Client: Which surface of the target does this nanobody cover?

Consultant: A largely hydrophobic helical face of a bacterial HNH domain-containing protein, plus neighbouring strands and loops. All structures and effects here are computational predictions, scored at the interface rather than measured.

Client: The target sequence is: MAYKNIEDRKAASKRHYYANKLKYLERNQKYRKYIKDLVRDIKEKTPCADCGVNYPYYVMDFDHLENQEKSNIISFFAQTGRVGALKLELAKCEVVCSNCHRARTHKRLE

The starting nanobody, our first reference, numbered sequentially rather than by an antibody scheme, is: DVQLQESGGGSVQAGGSLTLSCTASGLNVINYLMGWYRQAPGKERELIATITPYGITIYKDSVQGRFIITRDNTGDNTKSTVTLQMNRLKPEDTAVYYCNTEHRSRGEQTWGQGTRVTVSS

Predicted starting complex, target first:
Amino acid sequence: MAYKNIEDRKAASKRHYYANKLKYLERNQKYRKYIKDLVRDIKEKTPCADCGVNYPYYVMDFDHLENQEKSNIISFFAQTGRVGALKLELAKCEVVCSNCHRARTHKRLE
Amino acid sequence: DVQLQESGGGSVQAGGSLTLSCTASGLNVINYLMGWYRQAPGKERELIATITPYGITIYKDSVQGRFIITRDNTGDNTKSTVTLQMNRLKPEDTAVYYCNTEHRSRGEQTWGQGTRVTVSS
Repeated sequence: MAYKNIEDRKAASKRHYYANKLKYLERNQKYRKYIKDLVRDIKEKTPCADCGVNYPYYVMDFDHLENQEKSNIISFFAQTGRVGALKLELAKCEVVCSNCHRARTHKRLE
Repeated sequence: DVQLQESGGGSVQAGGSLTLSCTASGLNVINYLMGWYRQAPGKERELIATITPYGITIYKDSVQGRFIITRDNTGDNTKSTVTLQMNRLKPEDTAVYYCNTEHRSRGEQTWGQGTRVTVSS
């Protein structure tokens, strides 16, 4: 086994968790169809935060913003206990098109 | 620069309704959270309602079910108008109400000048 570094396994696990968080909520059978329709509707109605162009939902991604712990408004969402997990996670995201999302990802590796 | 223009407010008897409005301009509205804070005499300013660019809302418990926040962005995303419909008002809702924007990634905030709401017994 090539893995000898616990920090590499922790980092990989954390990236996997965030990448799958919206997918996990979508697999909740009680709300599966509702969640799918909500996510599609948001993507269809929201222009890309970077380029401002509105694309079909299948071109759009939710990009999870960093530093949301510093936001007074996001802290309020988290503290109330009345916000569902999906709603809180979406409040931490921007909608970006695939091209701009790829560009953001590249800048984060620099 | 982000500019906020508030309107509404005034005096009403308990059980009444008021509507506050706030228009943000000089920005790309999809990058900003918007909401309302209030400050009663001798108290700290508190966030009471907020709304994302795509309509996700949350309320402080004391106003949940009585206050309704809505947001309307112009098609070119240069202006955003947020409305706070306040129903079944109580004397404890008496405060100065402040419109607020927060840039989603930078956290920078802009505040309205404040709108007084007085609710009589």

The first variant combines L33W in CDR1 and T52F in CDR2. Binder L33 rests on target I73, and T52 on target A91.

Consultant: Predicted affinity is essentially unchanged. W33 adds target I74 and F52 adds I73 and L88, but the pose shifts and other contacts disappear, perhaps cancelling the gains. The reference stays.

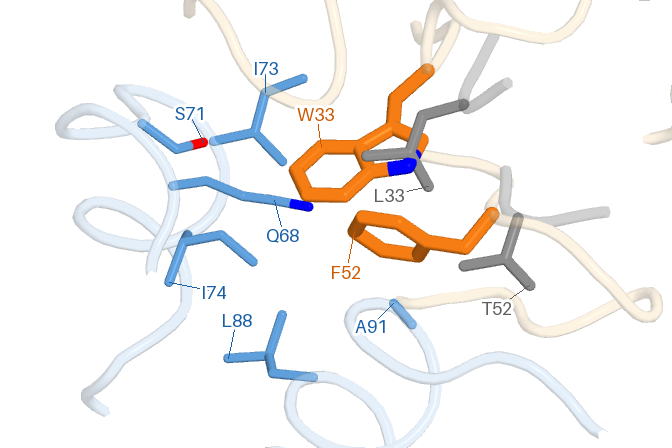
L33W and T52F near target I73, I74, L88 and A91, with old side chains gray, new ones orange and target residues blue. Here and below, any dashes link polar atoms that lie close in one sampled model; the text counts only contacts that most of the models share.

Client: What about I58Y with Q109L? Binder I58, in CDR2, lies against target F76, F77, T80 and V83, while Q109 in CDR3 grazes target N72.

Consultant: The modelled interface deteriorates sharply, and no reliable pose emerges. Tyrosine may be too bulky there, though the mutations are not separated.

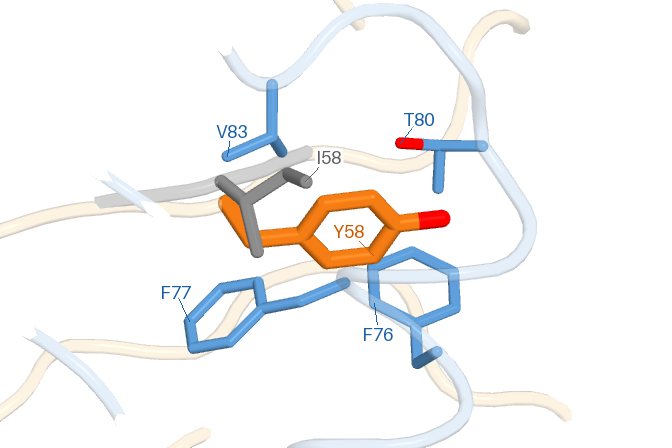
I58Y overlaid on the reference pose, with target F76, F77, T80 and V83.

Client: And I56N with R104H? Binder I56 touches target K87 and L90. Binder R104, in CDR3, touches target L65 and hydrogen-bonds with Q68, A91 and C93.

Consultant: This variant is inferior by the score and cannot be placed confidently. Losing either isoleucine's hydrophobic packing or arginine's reach could be responsible.

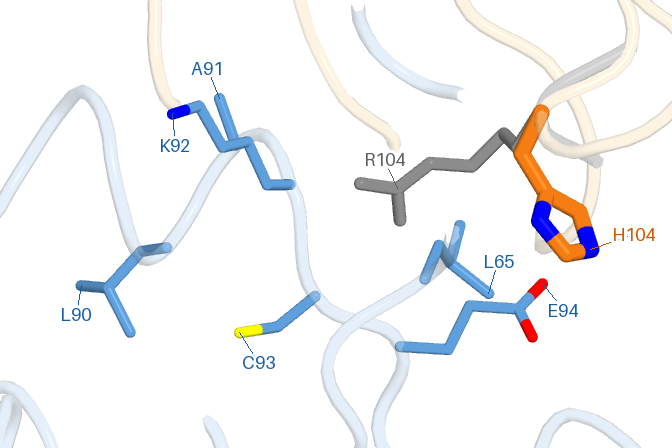
R104H overlaid on the reference pose, with target L65, A91 and C93.

Client: How about L33I with Y59R? Binder L33 meets target I73, and Y59 only brushes target F76.

Consultant: Predicted affinity is lower. The pose is uncertain, so contacts cannot say why.

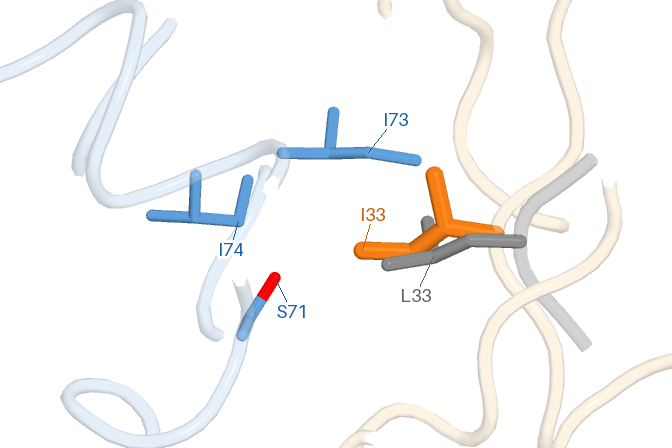
L33I beside target S71, I73 and I74.

Client: What does I58H do alone, replacing the isoleucine against target F76, F77, T80 and V83?

Consultant: It is predicted to destabilize the complex greatly, leaving no dependable pose. As with tyrosine, a rigid ring probably fits this site poorly.

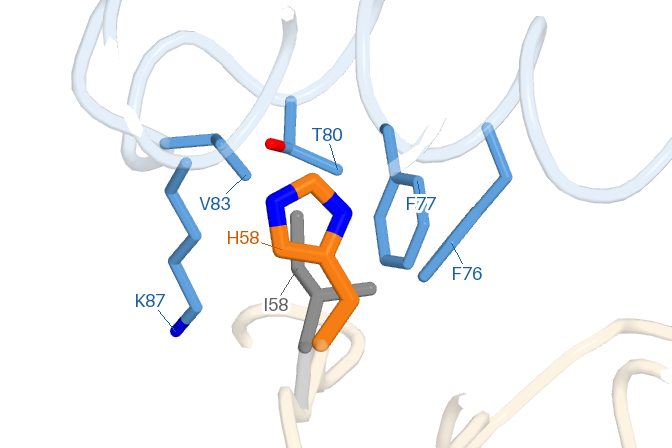
I58H overlaid on the reference pose, with target F76, F77, T80 and V83.

Client: Suppose I58D goes there, together with Y54M. Binder Y54, in CDR2, touches target I42 and V95 and hydrogen-bonds to the backbone of L90 and C93.

Consultant: The modelled interface improves greatly, and this becomes the reference. M54 gives up those bonds but nestles among target I42, F62, L90, C93, E94 and V95, a mostly hydrophobic pocket that plausibly suits a flexible chain. D58 keeps isoleucine's contacts, adding a hydrogen bond to target T80 and a salt bridge to R82. Either or both could drive the gain.

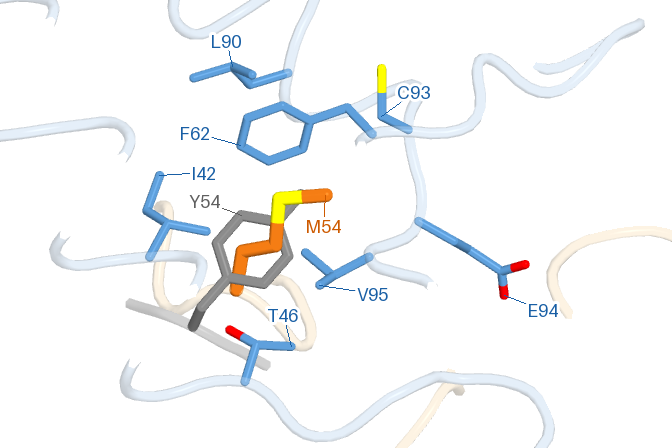
Y54M among target I42, F62, L90, C93 and V95.

Client: Next is R104V. The binder's arginine lies on target L65 and hydrogen-bonds to Q68 and the backbone of A91.

Consultant: Predicted affinity is much lower, with no trustworthy pose. Valine is short and has no side-chain donors, so an anchor is probably lost.

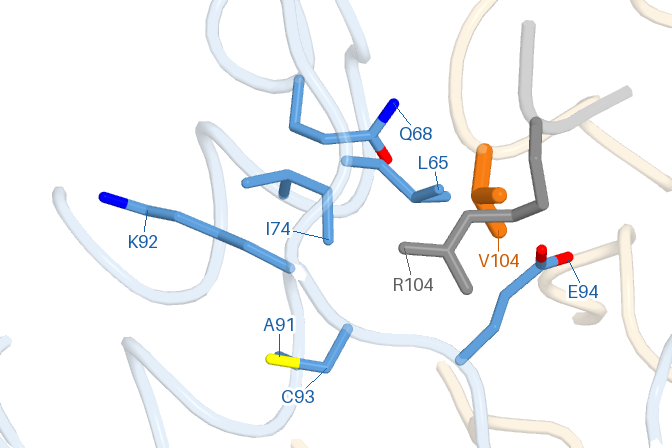
R104V overlaid on the reference pose, with target L65, Q68 and A91.

Client: And L33I with Y59K? Binder L33 now touches target I73 and I74, and Y59's backbone bonds to target R82.

Consultant: The pair is predicted to destabilize the complex. K59 keeps the backbone bond, but I33 misses target I74, and binder E102 no longer packs against target S71. Isoleucine's earlier branching may fit less well, although both I33 variants also put a positive charge at 59.

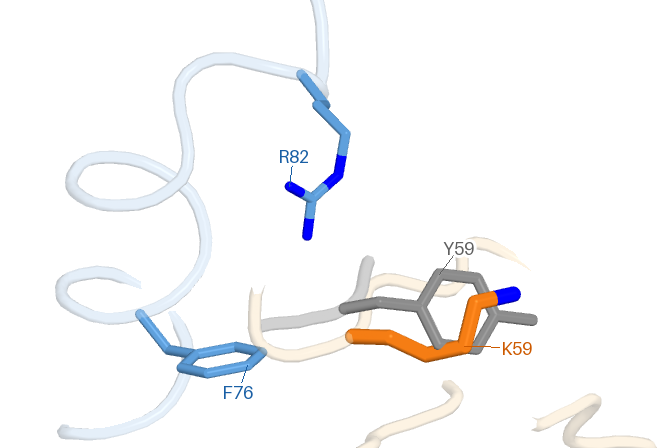
Y59K near target F76 and R82.

Client: What of T57P in CDR2? The threonine makes only glancing contact with target F77 and V83.

Consultant: It is far inferior by the score. P57 has no lasting target contact, and binder M54 loses target E94. Proline constrains the backbone and removes an amide hydrogen, which may distort this stretch between key residues.

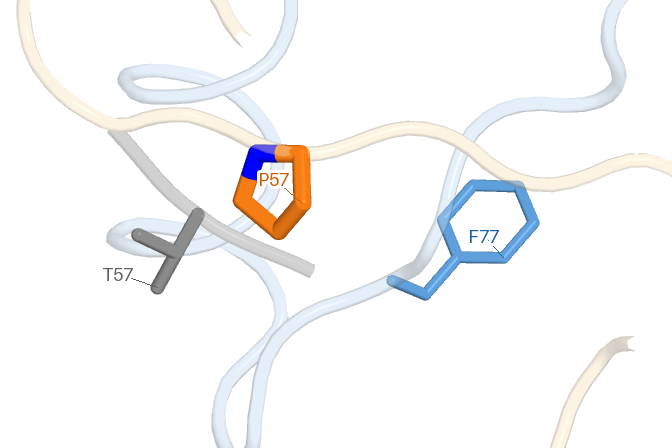
T57P near target F77.

Client: Then I30Y in CDR1, where the isoleucine sits on target P47?

Consultant: The modelled interface holds about level, so the reference stays. Y30 spreads over target T46, P47 and A49. Binder N31 gains a bond to target E94 but loses packing on A49, suggesting an even trade.

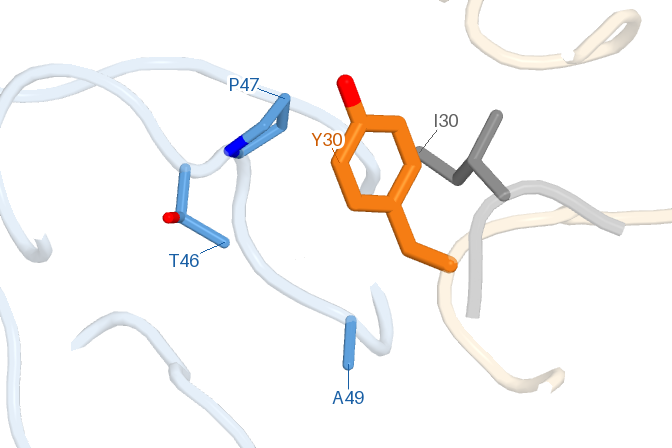
I30Y against target T46, P47 and A49.

Client: How do N31Q and S105R fare? Binder N31 touches target A49 and bonds to its backbone. S105, in CDR3, has no persistent partner.

Consultant: They are predicted to stabilize the complex, giving a new reference. Q31 keeps both interactions, while R105 reaches target L65. That added packing may help, despite the like charges of R104 and R108 nearby, but neither mutation is tested alone.

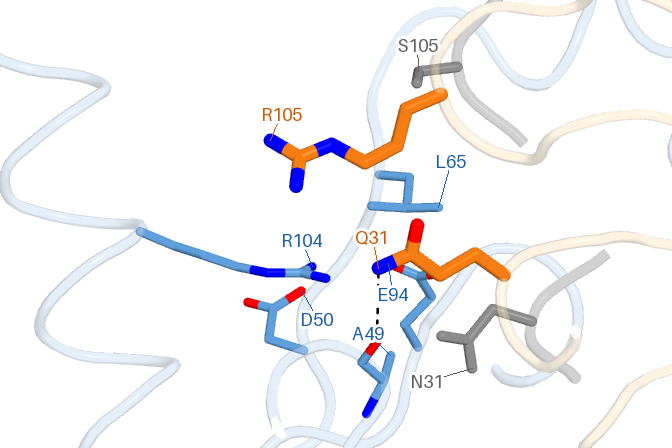
N31Q and S105R with target A49, D50, L65 and E94.

Client: Consider T50Y with D58W, both in CDR2. Binder T50 touches target I73, F76 and F77. D58 packs alongside and bonds to target T80 and R82.

Consultant: The modelled interface deteriorates badly. Y50 loses target F76, and W58 retains some packing but neither polar bond. A ring at 58 again looks unsuitable, though Y50 may contribute.

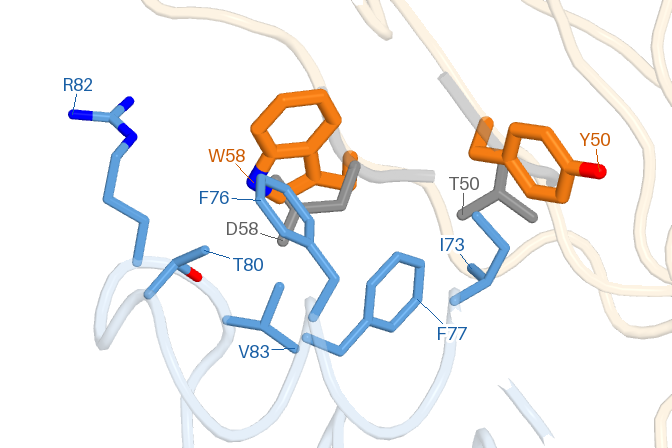
T50Y and D58W with target I73, F76, F77, T80 and R82.

Client: What about D58E with R105S? Binder D58 holds target T80 and R82, and R105 leans on target L65.

Consultant: Predicted affinity is far lower. E58 keeps aspartate's contacts and even adds a salt bridge to target K87, while S105 loses L65 and CDR1 loosens from target A49. The contacts don't explain so large a fall; glutamate's extra length or the missing arginine might.

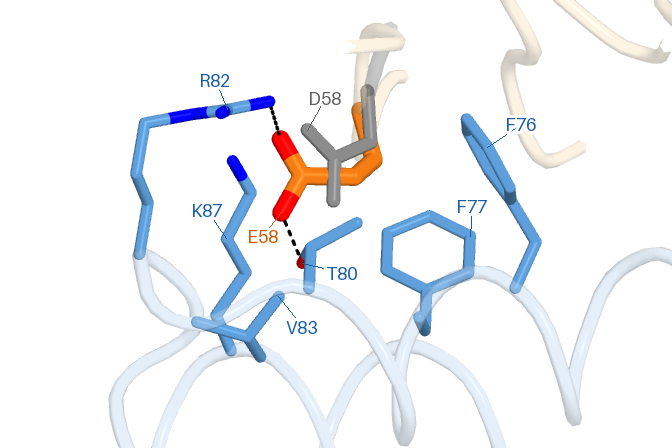
D58E with target T80, R82 and K87.

Client: And R104V on this reference? Binder R104 packs against target L65 and E94 and bonds to Q68 and the backbone of A91 and C93.

Consultant: The variant is much inferior by the score. V104 still touches target L65 and E94 but makes none of the hydrogen bonds, suggesting that packing alone is not enough.

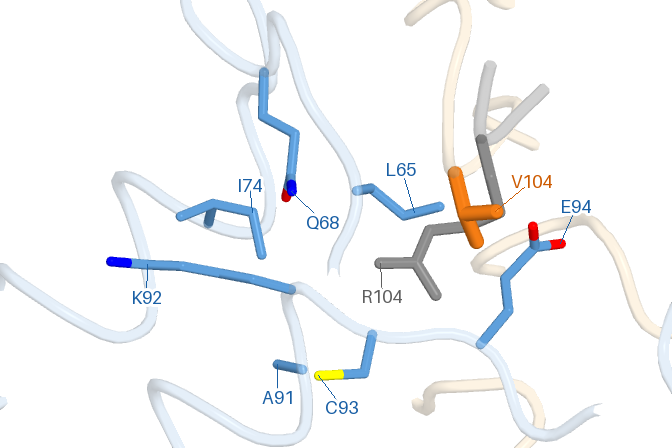
R104V with target L65, Q68, A91, C93 and E94.

Client: What does T57L do, given the threonine's slight contact with target F77 and V83?

Consultant: Predicted affinity is higher, and it becomes the reference. L57 itself still only skims those residues, but binder Q31 gains a bond to target D50, and D58 trades packing on target F76 for R82. The benefit may be indirect, with leucine favoring a CDR2 shape that proline disrupts.

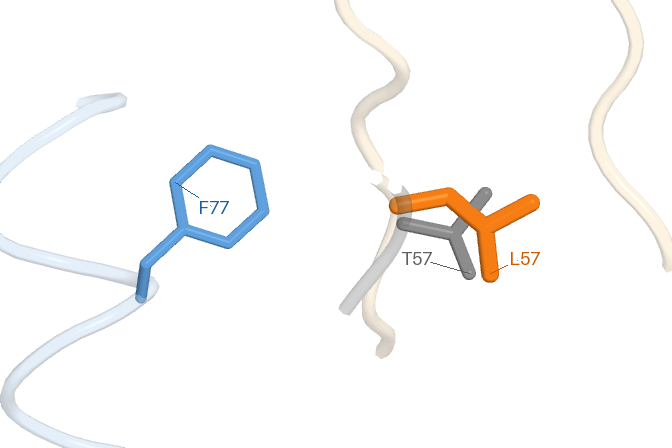
T57L near target F77.

Client: How about N28G with R104V? Binder N28, in CDR1, grazes target A49 and D50, and binder R104 has its bonds to target Q68, A91 and C93.

Consultant: This is predicted to destabilize the complex severely. G28 has no stable contact, V104 keeps only target E94, and binder Q31 loses its bonds to target A49 and D50. Valine's earlier results suggest it could account for this by itself.

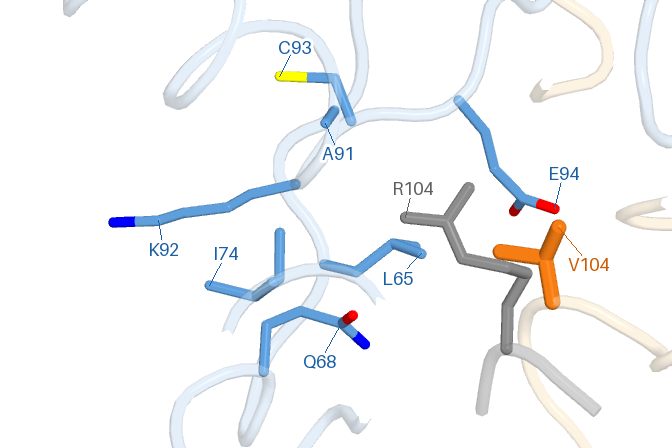
R104V with target L65, Q68, A91, C93 and E94.

Client: And L33T, replacing the leucine against target I73 and I74?

Consultant: The modelled interface deteriorates markedly. T33 makes no sustained contact, the pose moves, and binder L47 loses target I73. Like isoleucine, threonine branches close to the backbone, and it is also smaller and polar, so it probably cannot cover this hydrophobic patch.

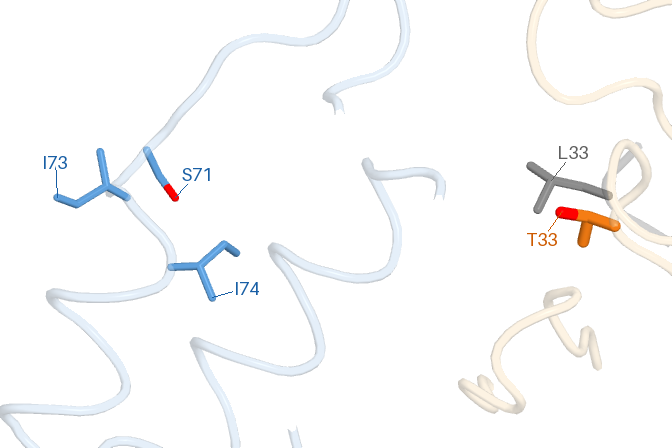
L33T near target S71, I73 and I74.

Client: Which design comes out best overall?

Consultant: The one carrying N31Q, Y54M, T57L, I58D and S105R. It is far superior to the start by the score, with a confidently predicted interface: DVQLQESGGGSVQAGGSLTLSCTASGLNVIQYLMGWYRQAPGKERELIATITPMGILDYKDSVQGRFIITRDNTGDNTKSTVTLQMNRLKPEDTAVYYCNTEHRRRGEQTWGQGTRVTVSS

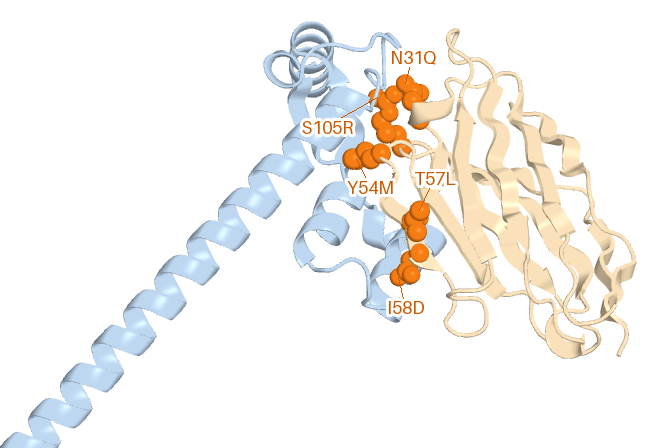
The final complex, with the target pale blue, the binder pale orange and the mutated side chains as orange spheres.

Client: So what does this target want from a binder?

Consultant: The predictions favor hydrophobic cover over target I73, I74, F76 and F77, supplied by binder L33, L47, T50 and I56. They favor methionine at binder 54, in the pocket by target I42, F62 and V95, together with a short aspartate at 58 facing target T80 and R82. Binder 104 needs arginine's reach and hydrogen bonding near target Q68, A91 and C93. Leucine at 57 helps, as does the pairing of Q31 by target A49 with R105 on target L65.

They disfavor valine at binder 104, proline at 57, threonine at 33 and rings at 58. Isoleucine at 33 and glutamate at 58 are suspect, though seen only with other mutations. Larger aromatics at 30, or at 33 and 52 together, add contacts without a predicted gain.